Designing a minibinder for 8-oxo-dGTP diphosphatase

Our target was 8-oxo-dGTP diphosphatase from Gammaproteobacteria, an enzyme that clears an oxidized nucleotide before it can enter DNA. The site ran along a helical face and onto the neighbouring strands and loops. Nothing here was measured at the bench: every structure and every effect on binding was a computational prediction.

The target sequence: MIRLQVVAGILQKRTGEVLITERVDDGPFHGLWEFPGGKIRTDESIGDALARELFEEIGILPTATEHFIHLQHDYPDRQVEIDFFIVERWKNEPAGLEGQQMSWIDIAALDASMLLPANKPVIKALRQRYAGGAAGTNSYNPQQSGEINQP

The starting binder, 93 residues long: MLGEVEIRNPDEKDPLTEEEEKEVEAFLKKLREEAEKSDDSPEEIMEKAAKAFARLMKRLKKRGILMVKDKDGKLVGMILADKDGKVLKMVLE

Backbone model:
């Protein structure tokens, strides 16, 4: 049984929207959306893997992250474990460097049918986290102007 | 500024061969040695590193990421270069 360790980033704007990217490969998930990320490599820390994958795919350096949820998803031929991080601050403007589309979307507008199967449980977790009007938990802090959460 | 540098090949379908890994290791050693001897600013060191890294990616015909860490192991920069020797993106903290 092949075991994969995956990391993914949930970039969140000060206004609360999160970034999803569209799969463009010809595989079974073509046209579905996901939080950007990828496999953690041998001898690679989870933090380095997150930074590398986000830089490769959308060109940003994460500078403030928080572990959010760990999910396990079983396929017939492999077991996938995904650690999702909320990315609160970053450097550079996100761009689809692999040709993928990007969308900033309200958490309330996320629909399970849009996402890869392994990403679908993240929707409920995000909604539960922010159900109490916690839009400010990831908000820009004007007293720390060295890093800016950008659109 | 530079304490550590690493190269990651993002295309898992085209991994480095053993010979290419040795070439990468030699490149990283030389890059660190040059950076240690240099009086250049961090920005100038990064520009030189980006050009050298892009030449390596072109020679290997691979897309790759150079990860740059300070002496404390903190990630302070990254450079993405393609197989044609073009720097696609870079960032310095």
């Amino acid at each position: 049984m092949i075991r994969l360790q995956v990391v993914a980033g949930i970039l969140q704007k000060r206004t609360g929207e999160v970034l999803i990217t569209e799969r463009v490969d010809d595989g079974p998930f073509h046209g579905l959306w996901e939080f950007p990320g990828g496999k953690i490599r041998t001898d690679e820390s989870i933090g380095d893997a997150l930074a590398r994958e986000l830089f490769e795919e959308i060109g940003i350096l994460p500078t403030a992250t928080e572990h959010f949820i760990h999910l396990q998803h079983d396929y017939p031929d492999r077991q996938v474990e995904i650690d999702f991080f909320i990315v609160e601050r970053w450097k550079n403007e996100p761009a689809g460097l692999e040709g993928q589309q990007m969308s900033w979307i309200d958490i309330a507008a996320l629909d399970a049918s849009m996402l890869l199967p392994a990403n679908k449980p993240v929707i409920k977790a995000l909604r539960q986290r922010y159900a109490g009007g916690a839009a400010g938990t990831n908000s820009y802090n004007p007293q720390q102007s060295g890093e800016i959460n950008q659109p | 500024m530079l304490g550590e540098v690493e190269i990651r090949n993002p295309d898992e379908k085209d991994p480095l061969t053993e010979e290419e890994e040795k070439e990468v290791e030699a490149f990283l050693k030389k890059l660190r040695e040059e950076a240690e001897k240099s009086d250049d600013s961090p920005e100038e060191i990064m520009e030189k590193a980006a050009k050298a890294f892009a030449r390596l990616m072109k020679r290997l015909k691979k897309r790759g990421i150079l990860m740059v860490k300070d002496k404390d192991g903190k990630l302070v920069g990254m450079i993405l270069a393609d197989k044609d020797g073009k720097v696609l993106k870079m960032v310095l903290e």

The target's helical face presented D48, A51, R52, F55 and E56, with R41, E44, L61, K91, N92 and L97 around it. The binder met this surface mainly with its strands. A script chose the replacements, all in the binder, and made each on the running best, initially the starting design.

1. For this binder, K61G was predicted to be binding-neutral. Position 61 sat in a binder loop, and neither lysine nor glycine kept up any contact with the target. Elsewhere, binder R63 gained a salt bridge to target E56, without apparent benefit. The starting design remained the running best.

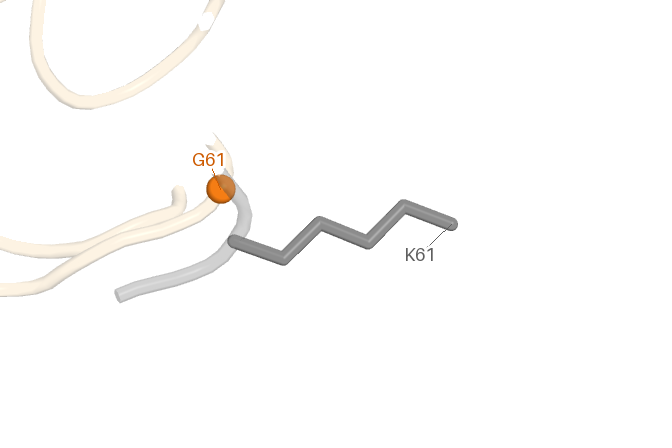
K61G, with no target residue near enough to draw; close-ups show the old side chain in gray, the new in orange and target residues in blue. Throughout, dashed lines are the polar contacts of just the one model drawn; the text goes by what most predictions agree on, which may be fewer bonds.

2. With I79Y, predicted affinity fell far below the running best. Binder I79, on the third strand, had only grazed target F55, and the mutant could not be placed reliably on the target. So slight a contact hardly explained the loss; perhaps the larger ring disturbed the binder's own packing. We kept isoleucine.

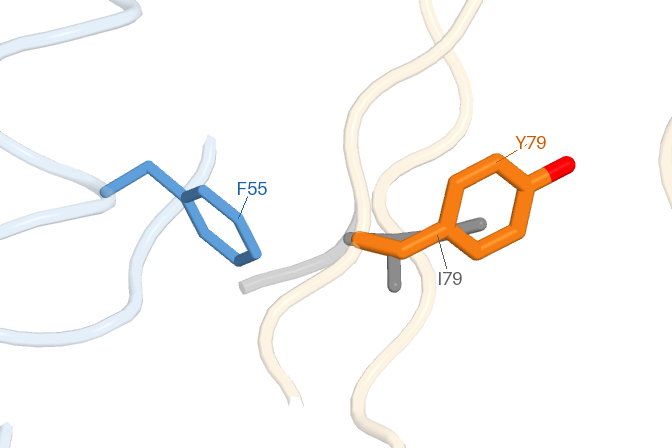
I79Y, shown with target F55.

3. The M78L variant, set against the running best, was modelled as a weaker binder. From the third strand, methionine had rested against target A51, F55 and L61. Leucine held F55 and L61 but lost A51. Both side chains are hydrophobic, so the difference probably lay in reach, with the longer, unbranched one covering more of the patch. Methionine stayed.

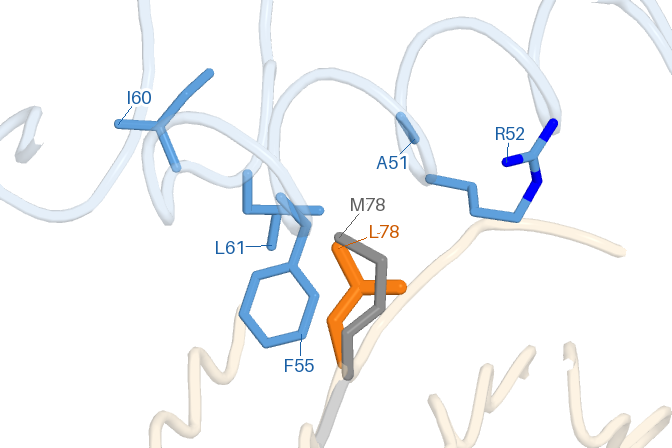
M78L, with target A51, R52, F55, I60 and L61.

4. The computed affinity conferred by K69E trailed that of the running best. Binder K69, on the second strand, had formed a salt bridge with target D48. Glutamate put a negative charge beside that same aspartate, and binder I65 also lost touch with target R52. Trading attraction for repulsion was the likely cost, and we retained lysine.

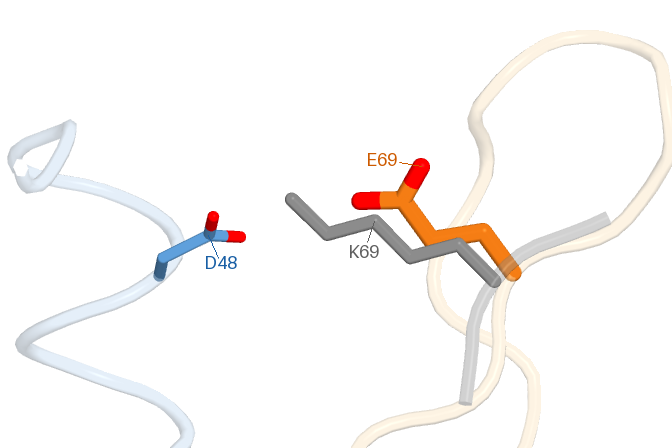
K69E, beside target D48.

5. Modelling placed L80G far below the running best. Binder L80, on the third strand, had leaned against target F55, which glycine scarcely reached. Binder K89 lost its contacts with target F55, G59 and L97, while binder M90 picked up F55, L61 and N92. Removing the side chain apparently rearranged the neighbouring strand's contacts, and glycine may also have loosened the sheet. It was not carried forward.

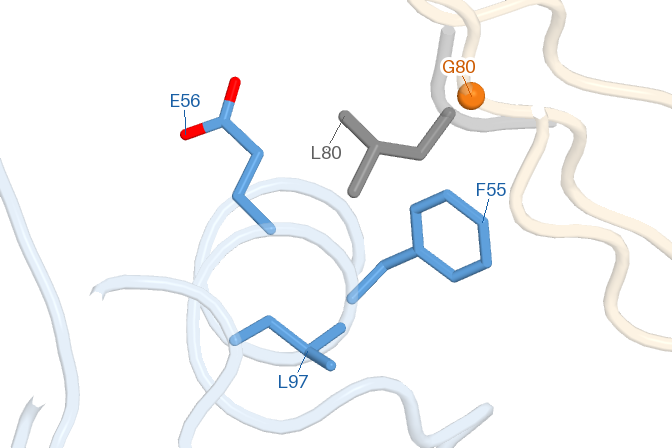
L80G, with target F55, E56 and L97.

6. Applied to this binder, L80Y was predicted to be severely detrimental to binding. Where leucine had met target F55, tyrosine left us with no trustworthy model of the complex, and so no new contacts to inspect. Taken with glycine, this suggested a space that needed filling but could not take a large ring with a polar tip. Leucine remained.

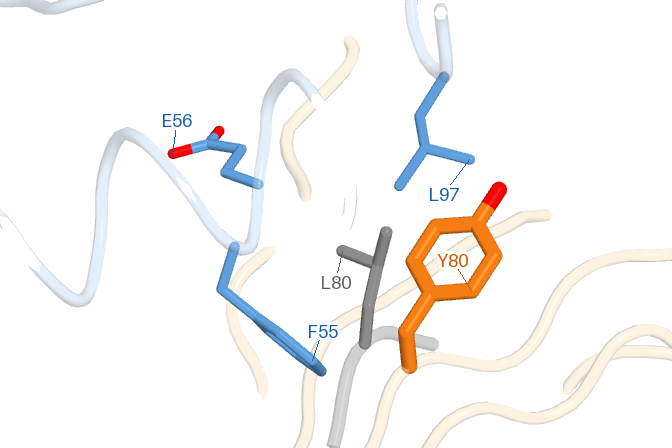
L80Y, with target F55, E56 and L97.

7. For this binder, L88I was predicted to help binding. Neither residue at this position on the fourth strand made a lasting contact with the target, so the contacts left the gain unexplained. Isoleucine, branched near the backbone, generally favors strands and may have steadied this one. The mutant became the running best.

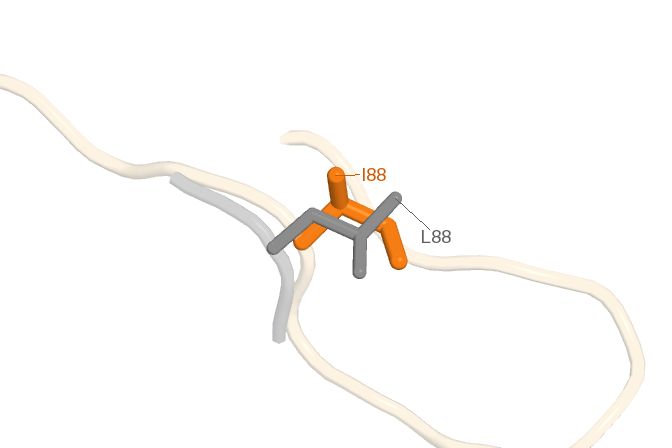
L88I, with no target residue close enough to appear.

8. With R63M, expected affinity diminished relative to the running best. In that design, R63 reached from a binder loop to form a salt bridge with target E56. Methionine, long but uncharged, made no persistent contact. This acidic edge of the site seemed to reward a positive partner, and we kept arginine.

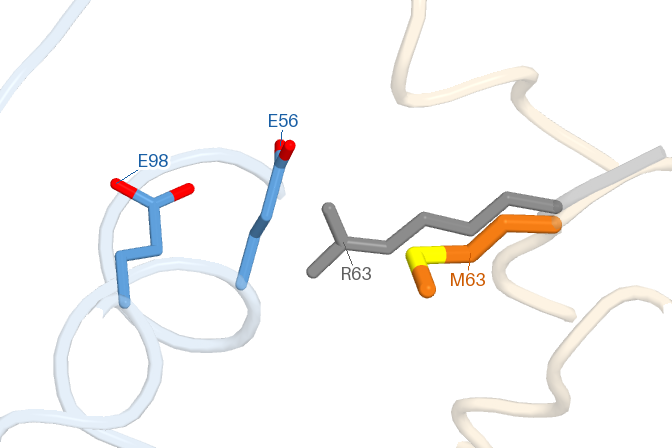
R63M, with target E56 and E98.

9. The N9L variant, set against the running best, was predicted to be a stronger binder. On the first strand, asparagine and leucine both made a backbone hydrogen bond to target R41. The changes came nearby: binder R8 gained a salt bridge to target D48 while also nearing the like-charged R52, and binder E12 stopped resting against target R41. The gain may therefore have come indirectly, through the positioning of R8. N9L joined L88I in the running best.

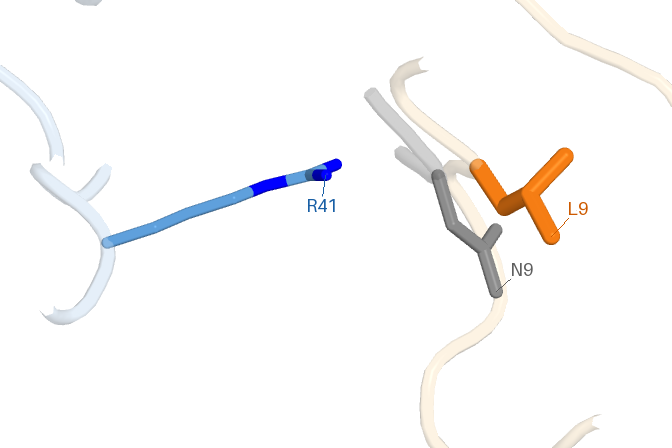
N9L, beside target R41.

10. The computed affinity conferred by E93D roughly equalled that of the running best. At the binder's tail, glutamate had only brushed target L61, T63 and K91. The shorter aspartate settled against L61 and K91 and formed a salt bridge with the latter. An exposed ion pair at a chain end may add little, since water competes for both charges. We stayed with glutamate.

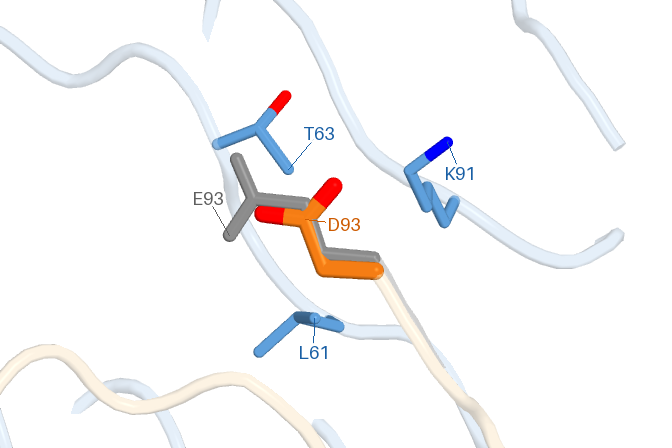
E93D, with target L61, T63 and K91.

11. Modelling put V91M far below the running best. Binder V91, on the fourth strand, had nestled against target F55, L61, K91 and N92, and methionine touched the same residues. Elsewhere, binder I65 gave up target F55 and gained R52, binder R8 drew away from target R52 and lost its bridge to D48, and binder E93 met target K91. The longer side chain plausibly shifted the whole binder on the site. Valine was kept.

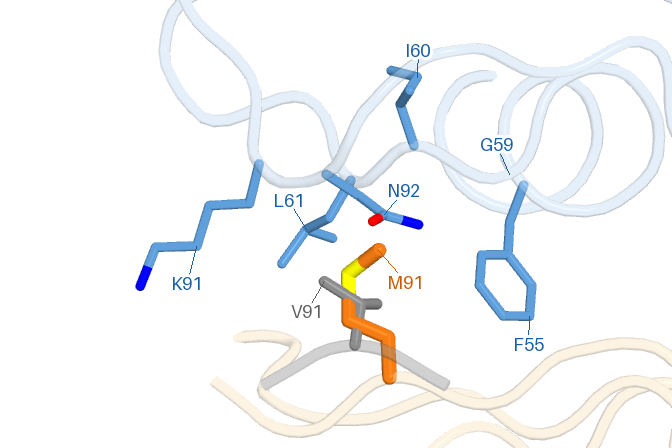
V91M, with target F55, G59, I60, L61, K91 and N92.

12. Applied to this binder, L80E was predicted to be highly detrimental to binding. Glutamate still lay against target F55, as leucine had, but binder M90 lost a backbone hydrogen bond to target N92, and binder R8 moved away from target R52. Pressing a charge against an aromatic face was probably costly. Together, glycine, tyrosine and glutamate suggested a need for both moderate size and nonpolar character, so leucine stayed.

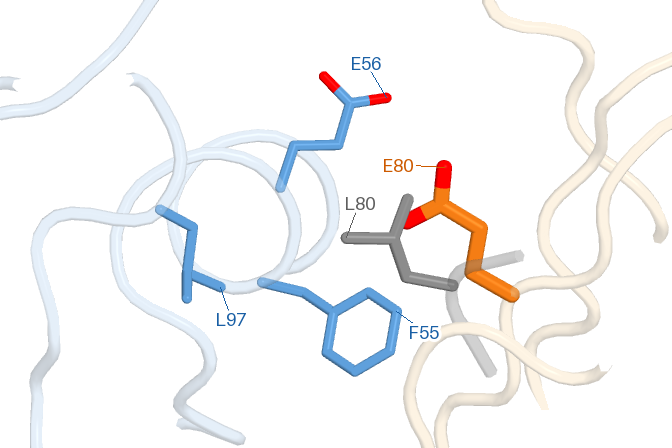
L80E, with target F55, E56 and L97.

13. For this binder, L75R was predicted to hinder binding. From a binder loop, leucine had covered target L61. Arginine left it for target G47 and A51 and a salt bridge with D48, while binder I65 gained contact with target R52. The new bridge apparently did not repay the lost hydrophobic contact, perhaps because binder R8 and K69 already served D48. We retained leucine.

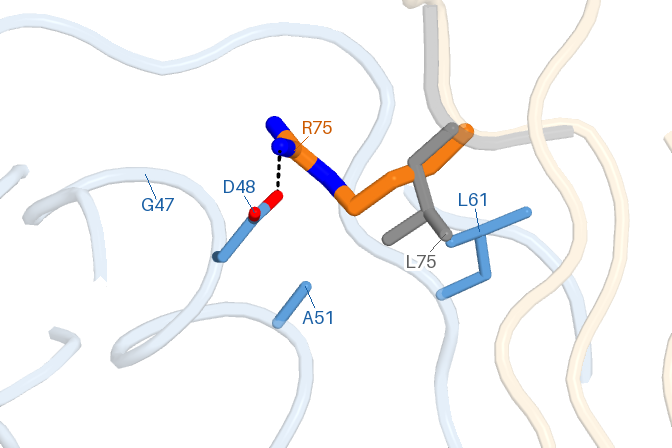
L75R, with target G47, D48, A51 and L61.

14. With P10L, predicted affinity improved over the running best. By this stage, proline in the loop after the binder's first strand only skimmed target R41. Leucine instead lay against target E56. Even a glutamate offers nonpolar carbons along its side chain, and covering them may have helped, as may a freer backbone. The replacement was carried forward.

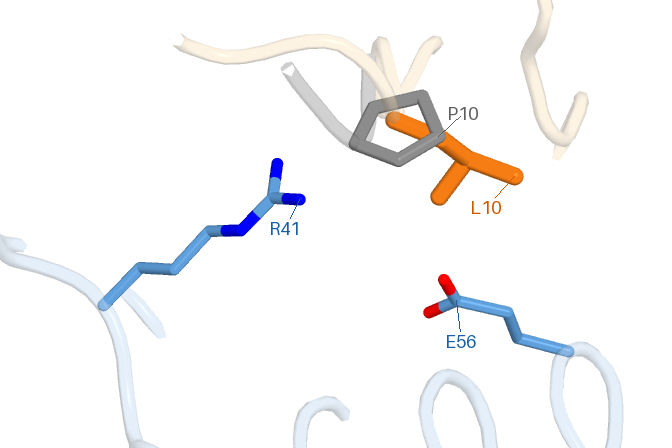
P10L, with target R41 and E56.

15. The K89M variant, set against the running best, was modelled as a roughly equivalent binder. On the binder's fourth strand, lysine and methionine both touched target F55 and L97. This suggested that lysine contributed through its hydrocarbon stem, with its charge mattering little. The running best kept lysine.

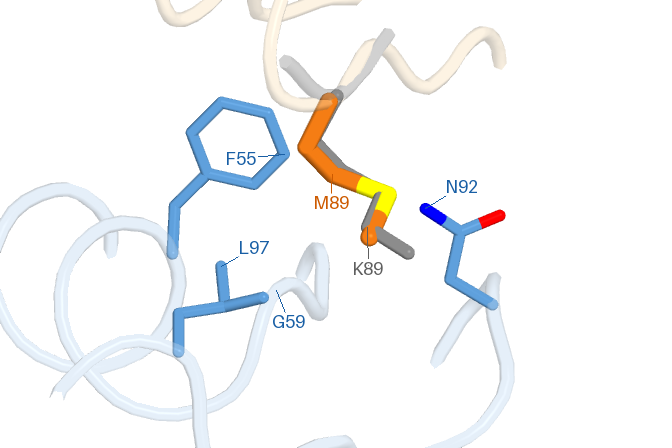
K89M, with target F55, G59, N92 and L97.

16. The expected affinity conferred by L9F about matched that of the running best. Phenylalanine preserved the backbone hydrogen bond to target R41 and added no contact. That bond had survived all three residues at binder position 9, so it could not explain why the two hydrophobic ones were preferred. Leucine stayed.

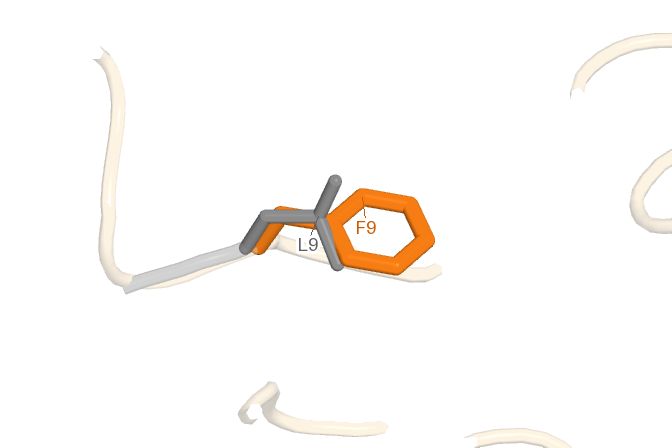
L9F, with no target residue near enough to be shown.

The best design overall carried N9L, P10L and L88I. It was predicted to bind far better than the start, with a confidently modelled interface.

The final sequence: MLGEVEIRLLDEKDPLTEEEEKEVEAFLKKLREEAEKSDDSPEEIMEKAAKAFARLMKRLKKRGILMVKDKDGKLVGMILADKDGKVIKMVLE

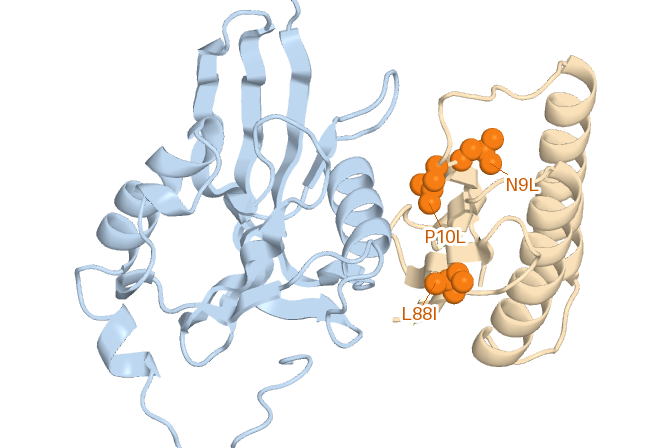
The final complex, with the target in pale blue, the binder in pale orange and side chains that differ from the start as orange spheres.

So what did this target want? The predictions favored a closely fitted hydrophobic cover over its F55 and L61: a long methionine at binder position 78 that also reached target A51, leucines at 75 and 80, and a compact valine at 91. Binder 89 accepted either lysine or methionine. Around that core, they favored positive side chains at binder 69 and 63, facing target D48 and E56, and possibly R8 bridging target E44 and D48. They also favored leucine at binder 10 against target E56, leucine or phenylalanine at 9, and isoleucine at 88, away from direct contact.

The predictions argued against extra bulk at binder 79 or 91, against emptying, enlarging or charging position 80, and against an acid at 69. New salt bridges alone brought no predicted gain at 93, and one obtained at 75 by uncovering target L61 came with a loss.